Biochemist: A phenylalanine on one of the target's helices stands out at this site, next to the edge of a sheet. The protein is a response regulator transcription factor from a Calditrichota bacterium, possibly just one domain.

The target sequence is: MNVLVLTDEKMLFGEVKDMMQLYKPFDMRVYGNHLDLLDSFSTLHPEMIILDIDMVNEQVFKLINVLKSLQKSLNILLIGSTDKISLISNAFAAGVNAYLVKPLSADNVCDFLVASLKLQKNNPSTL

The starting 64-residue minibinder is: PPERRVRVLLPENDPALKREVVRELEPYIREQVRQGKRVRLTIREIGPQGEKPLLEITEETLNQ

How do they meet?

Structural biologist: Every structure and effect I describe comes from computed predictions of the interface, with nothing measured. The binder's first strand pairs with target Asn97, Tyr99 and Val101, while its first helix covers target Ile85, Ile88, Ser89 and that phenylalanine, Phe92. Any residue numbered above 64 is the target's.

Biochemist: What does the first step, L9I/L17S, do?

Structural biologist: It is predicted to be neutral, so the start remains the running best. On the binder's strand, Ile9 keeps the backbone pairing and adds target Phe112. On its helix, the small Ser17 only grazes Thr82 and Ile85, which leucine covers. The gain and loss may cancel.

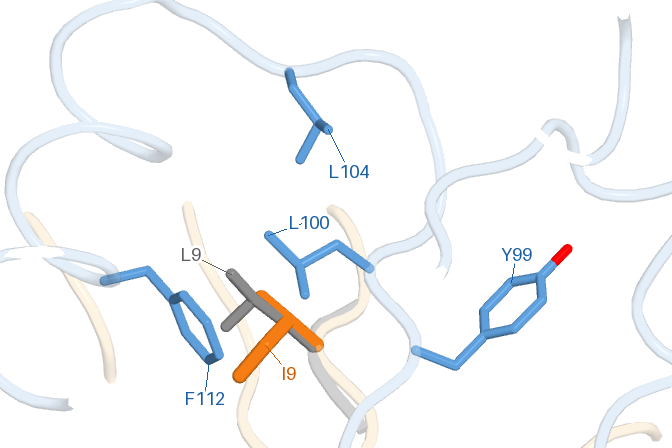
L9I is shown with the old side chain gray, the new one orange, and target Tyr99, Leu100 and Phe112 blue. Each close-up shows one of several predicted models, with close polar atoms joined by dashes; some don't hold up in repeat predictions, and the text doesn't count them.

Biochemist: And R7M/Y28H?

Structural biologist: That scores about level with the start and is set aside. Met7 preserves the strand pairing but loses arginine's contact with target Phe112 and hydrogen bond to Ser116. His28 still meets Ser89 and Phe92, though no longer Ala93.

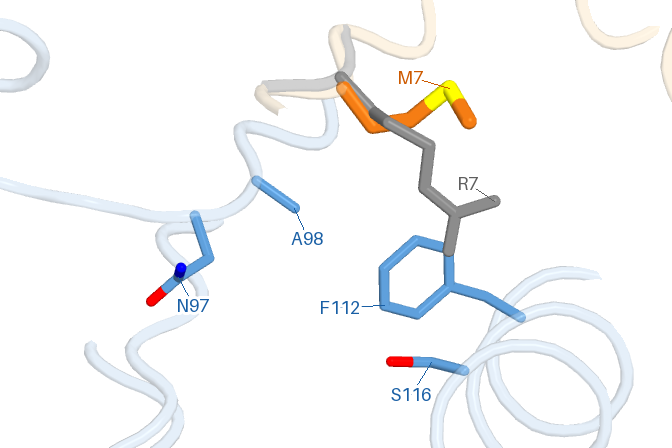
R7M is shown near target Asn97, Phe112 and Ser116.

Biochemist: What about E24Q/L25Y, on the helix?

Structural biologist: It is predicted to bind far worse. No reliable placement emerges, so the new contacts are unknown. Leu25 normally nestles against target Ile88 and Phe92, where tyrosine may be too bulky, but this step cannot separate the mutations.

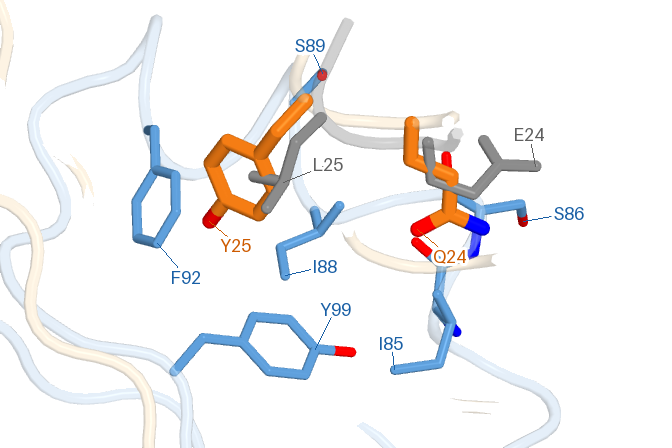
E24Q/L25Y is laid onto the earlier pose beside target Ile85, Ile88 and Phe92.

Biochemist: How does R4Q/E20K fare?

Structural biologist: It scores about the same, and the start stays. Gln4 gives up arginine's hydrogen bonds to the target backbone at Phe92 and Val96. Lys20 rests more fully on Ile85 than glutamate does, perhaps compensating.

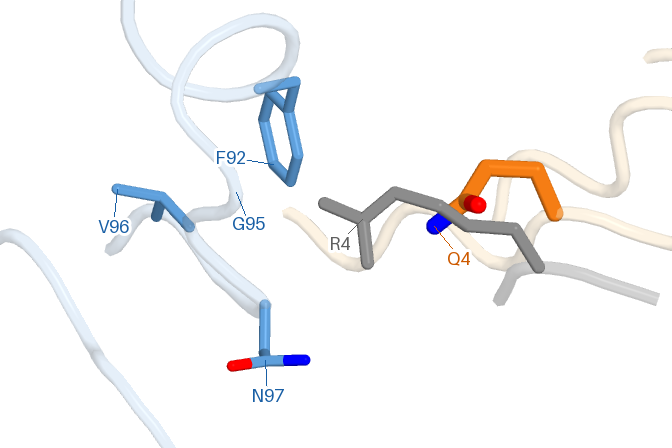
R4Q is shown beside target Phe92, Gly95 and Val96.

Biochemist: And R5M/Y28F/I46M?

Structural biologist: The trio is predicted to be neutral and isn't kept. Position 5 remains peripheral, and Met46, in a binder loop, adds target Leu104. Phe28 reproduces tyrosine's contacts with Ser89, Phe92 and Ala93, suggesting that the hydroxyl is dispensable.

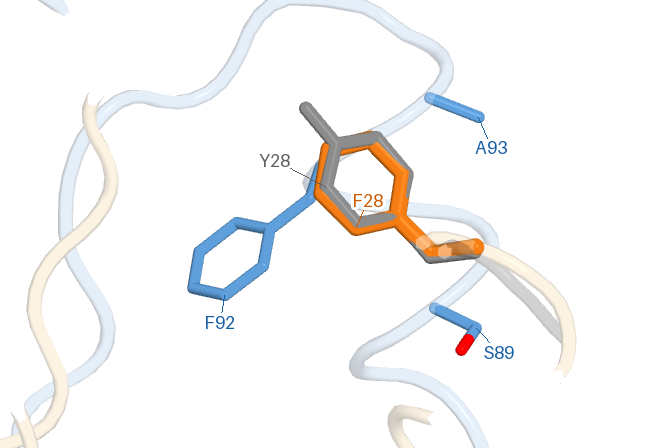
Y28F is shown with target Ser89, Phe92 and Ala93.

Biochemist: What comes of R7Y/E24Q/Y28F?

Structural biologist: It scores above the start and becomes the running best. Tyr7 loses the hydrogen bond to target Ser116 but lies against Ala98 as well as Phe112, a nonpolar patch that plausibly suits a ring. Gln24 and Phe28 keep their predecessors' contacts, though no mutation can take sole credit. Since Gln24 is tolerated here, L25Y looks the likelier cause of the earlier drop.

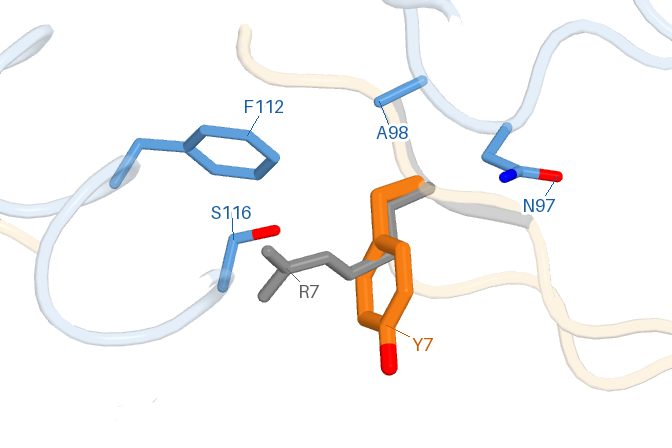
R7Y is shown with target Ala98, Phe112 and Ser116.

Biochemist: On that design, what does L17K/L25E do?

Structural biologist: The variant is expected to be a far weaker binder, and its position on the target is uncertain. Both helix leucines become charged. Burying glutamate against target Ile88 and Phe92 is probably costly, although Lys17 may contribute.

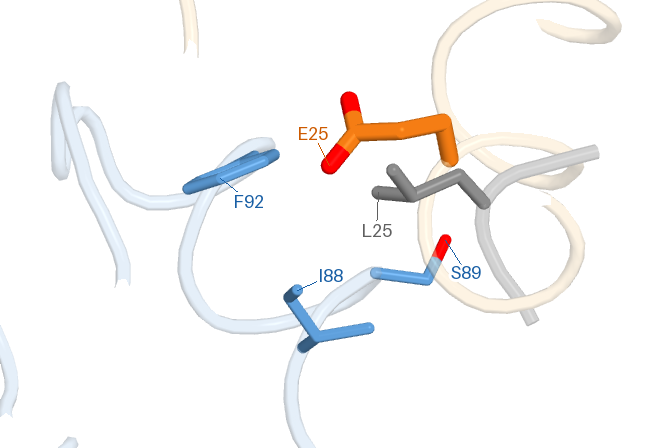
L25E is laid onto the earlier pose near target Ile88, Ser89 and Phe92.

Biochemist: And R44F/I46S?

Structural biologist: The pair is predicted to be beneficial, and both carry forward. Arg44, on the binder's second strand, has no lasting contact, whereas Phe44 reaches target Phe112 and Ala115. Ser46 trades isoleucine's packing against Asn108 for a hydrogen bond. Either the wider hydrophobic cover or the polar match could help.

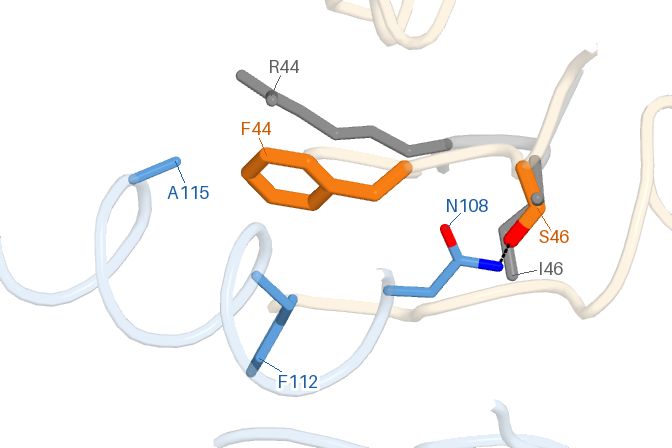
R44F/I46S is shown with target Asn108, Phe112 and Ala115.

Biochemist: What about R5K/L9I?

Structural biologist: It scores below the running best. Lys5 avoids arginine's closeness to the similarly charged target Lys118, and Ile9 keeps leucine's contacts, but binder Phe44 loses Phe112 and Ala115. L9I was part of a neutral step before Phe44 arrived, so its branching may disturb that neighbour.

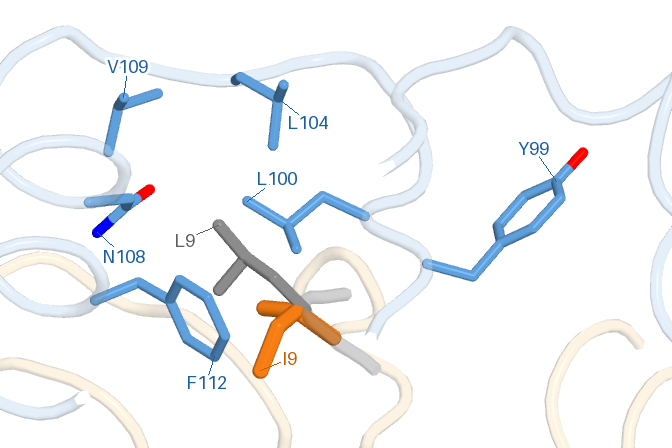
L9I is shown among target Leu100, Leu104, Val109 and Phe112.

Biochemist: How does R4E/L9F/F44L compare?

Structural biologist: It is predicted to bind worse. Glu4 loses arginine's hydrogen bonds, Leu44 fails to hold target Phe112 and Ala115, and Phe9 gains no new partner. The cost could come from several places.

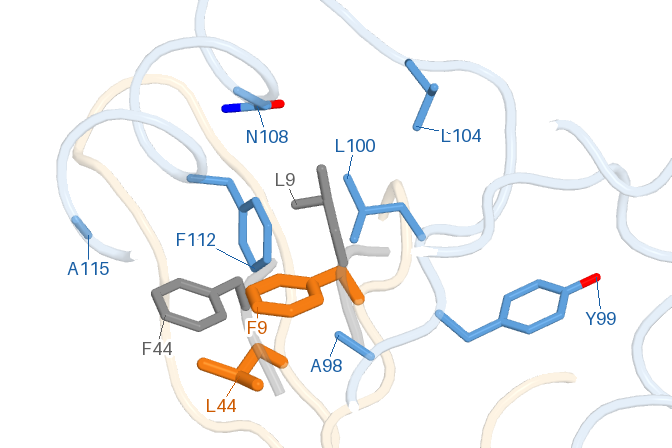
L9F/F44L is shown with target Leu100, Phe112 and Ala115.

Biochemist: And R4Q/Y7F/V8Y?

Structural biologist: That scores far below the running best, with no trustworthy bound arrangement. Val8 sits against target Phe92, between binder residues that pair with the sheet, so tyrosine might crowd that junction. R4Q appeared in a neutral step and Y7F removes only a hydroxyl, making V8Y my unproven suspect.

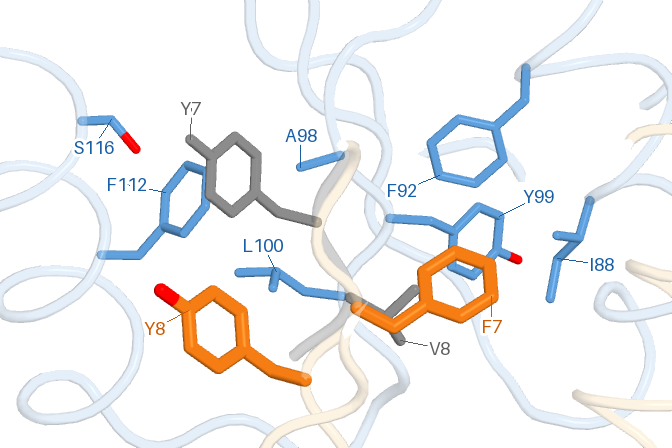
Y7F/V8Y is shown near target Ile88, Phe92, Tyr99 and Phe112.

Biochemist: What happens with Y7M/P11W?

Structural biologist: It is predicted to be deleterious. Met7 retains tyrosine's partners. In the loop after the strand, Trp11 leaves target Val101 and Lys102 for Leu104 and Ser105, while binder Phe44 loses Ala115. Compact proline may fit this corner better.

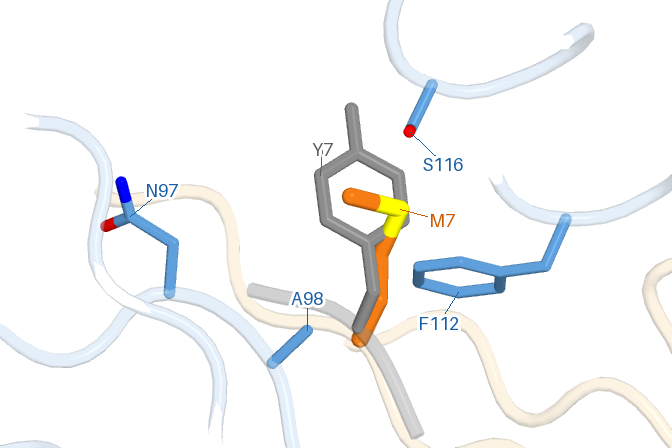
Y7M is shown beside target Ala98, Phe112 and Ser116.

Biochemist: And R4V/L17R?

Structural biologist: This one is expected to be a weaker binder. Valine's side chain cannot replace Arg4's hydrogen bonds to target Phe92, Val96 and Asn97. Arg17 still meets Thr82 and Ile85, but brings charge to a partly nonpolar patch. Losing Arg4 was tolerated once, so I can't blame that alone.

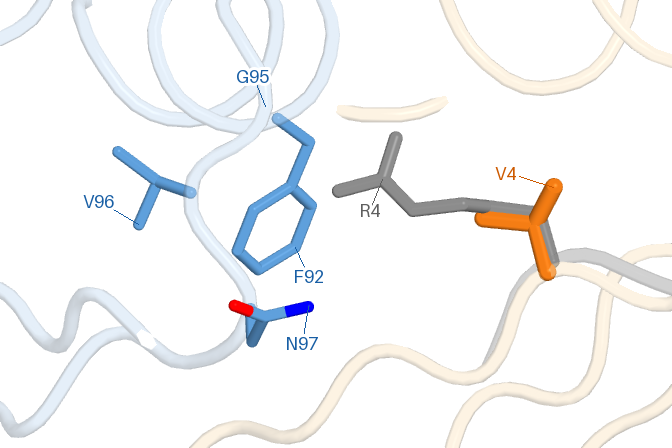
R4V is shown near target Phe92, Val96 and Asn97.

Biochemist: Where does L9F/P11E land?

Structural biologist: It scores far below the running best. Phe9 adds target Ala115, but binder Tyr7 comes away from Phe112 and Ser116, and Glu11 keeps only Pro103 of proline's partners. The larger ring may displace its neighbours while the loop loses proline's rigidity.

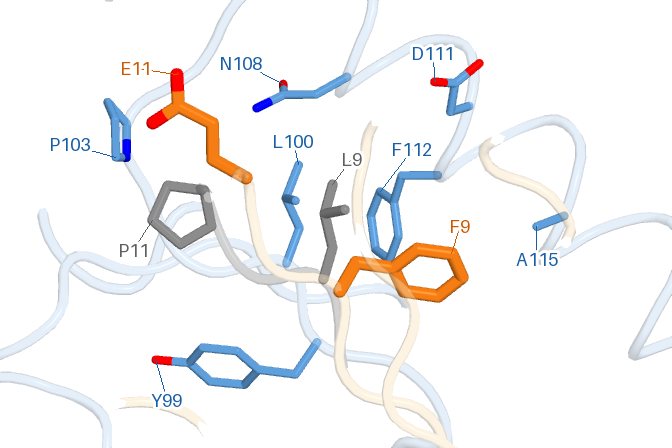
L9F/P11E is shown with target Leu100, Pro103, Phe112 and Ala115.

Biochemist: What about P27S/S46G?

Structural biologist: It is predicted to bind better and becomes the running best. Gly46 gives up serine's hydrogen bond to target Asn108, but the backbone of binder Gly47 makes one instead, perhaps because the loop bends more freely. Binder Leu41 also regains Phe92. Pro27 only skims Ser89 and Ser27 has no stable contact, yet removing a helical proline could help the fold.

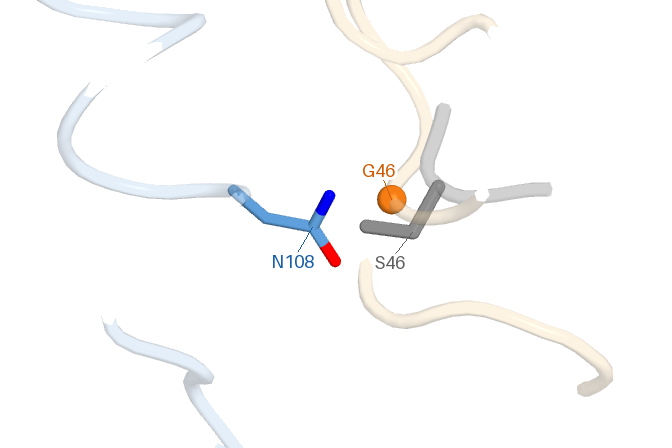
S46G is shown beside target Asn108.

Biochemist: And V8S/E20M?

Structural biologist: The pair is predicted to be strongly deleterious. Ser8 hydrogen-bonds to the backbone of target Tyr99 but abandons valine's contact with Phe92. Met20 lies on Ile85 just as glutamate does, so lost hydrophobic packing at position 8 is the likelier cause.

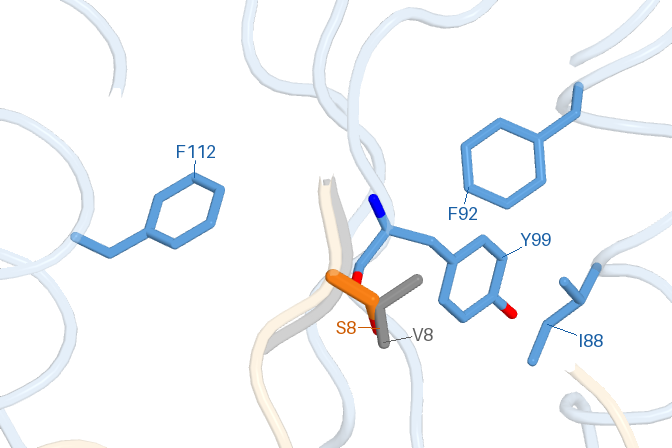
V8S is shown with target Ile88, Phe92 and Tyr99.

Biochemist: How does L9V/P11W do?

Structural biologist: It is expected to be a much weaker binder. Val9 keeps the pairing, but Trp11 exchanges target Val101, Lys102 and Pro103 for Leu104 and Asn108. Binder Phe44 also loses Phe112 and Ala115. Either mutation might unsettle this end of the interface.

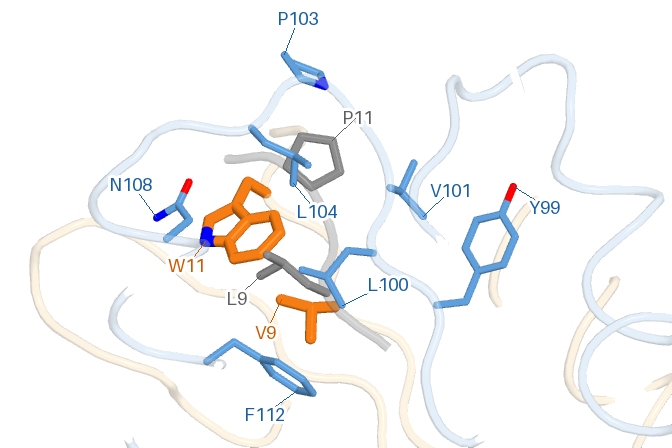
L9V/P11W is shown among target Leu100, Val101, Leu104 and Asn108.

Biochemist: Which design is best overall?

Structural biologist: The one carrying R7Y/E24Q/P27S/Y28F/R44F/I46G. It scores far above the start, and its interface is confidently predicted.

Its sequence is: PPERRVYVLLPENDPALKREVVRQLESFIREQVRQGKRVRLTIFEGGPQGEKPLLEITEETLNQ

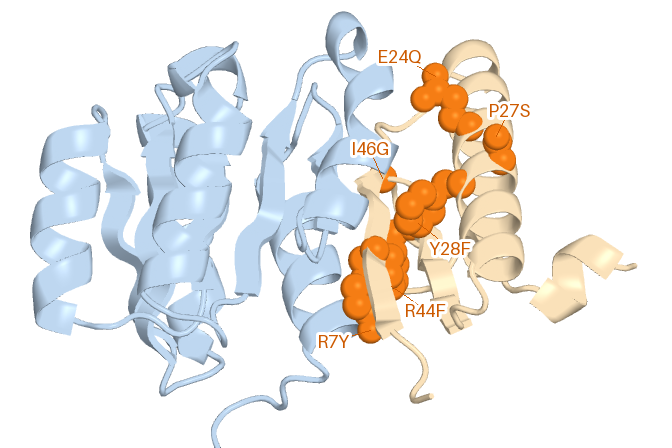
The final complex shows the target in pale blue and the binder in pale orange, with side chains that differ from the start as orange spheres.

Biochemist: So what does this target want from a binder?

Structural biologist: The predictions favor a strand that pairs with the target's sheet through binder positions 7 and 9, with hydrophobic cover on both sides. Around target Phe92 and Ile88, that means a small nonpolar Val8, an aliphatic Leu25 and a ring at 28. Around target Phe112, they favor aromatics at 7 and 44 with leucine at 9. At the margins, the preferred design has Pro11 against target residues 101 to 103, Arg4 bonding to the target backbone, and a glycine loop reaching Asn108.

They disfavor bulky or polar replacements at 8 and 25, replacing Pro11, and reshaping position 9 once Phe44 is present. Because the mutations always come in groups, each single-position preference remains an inference.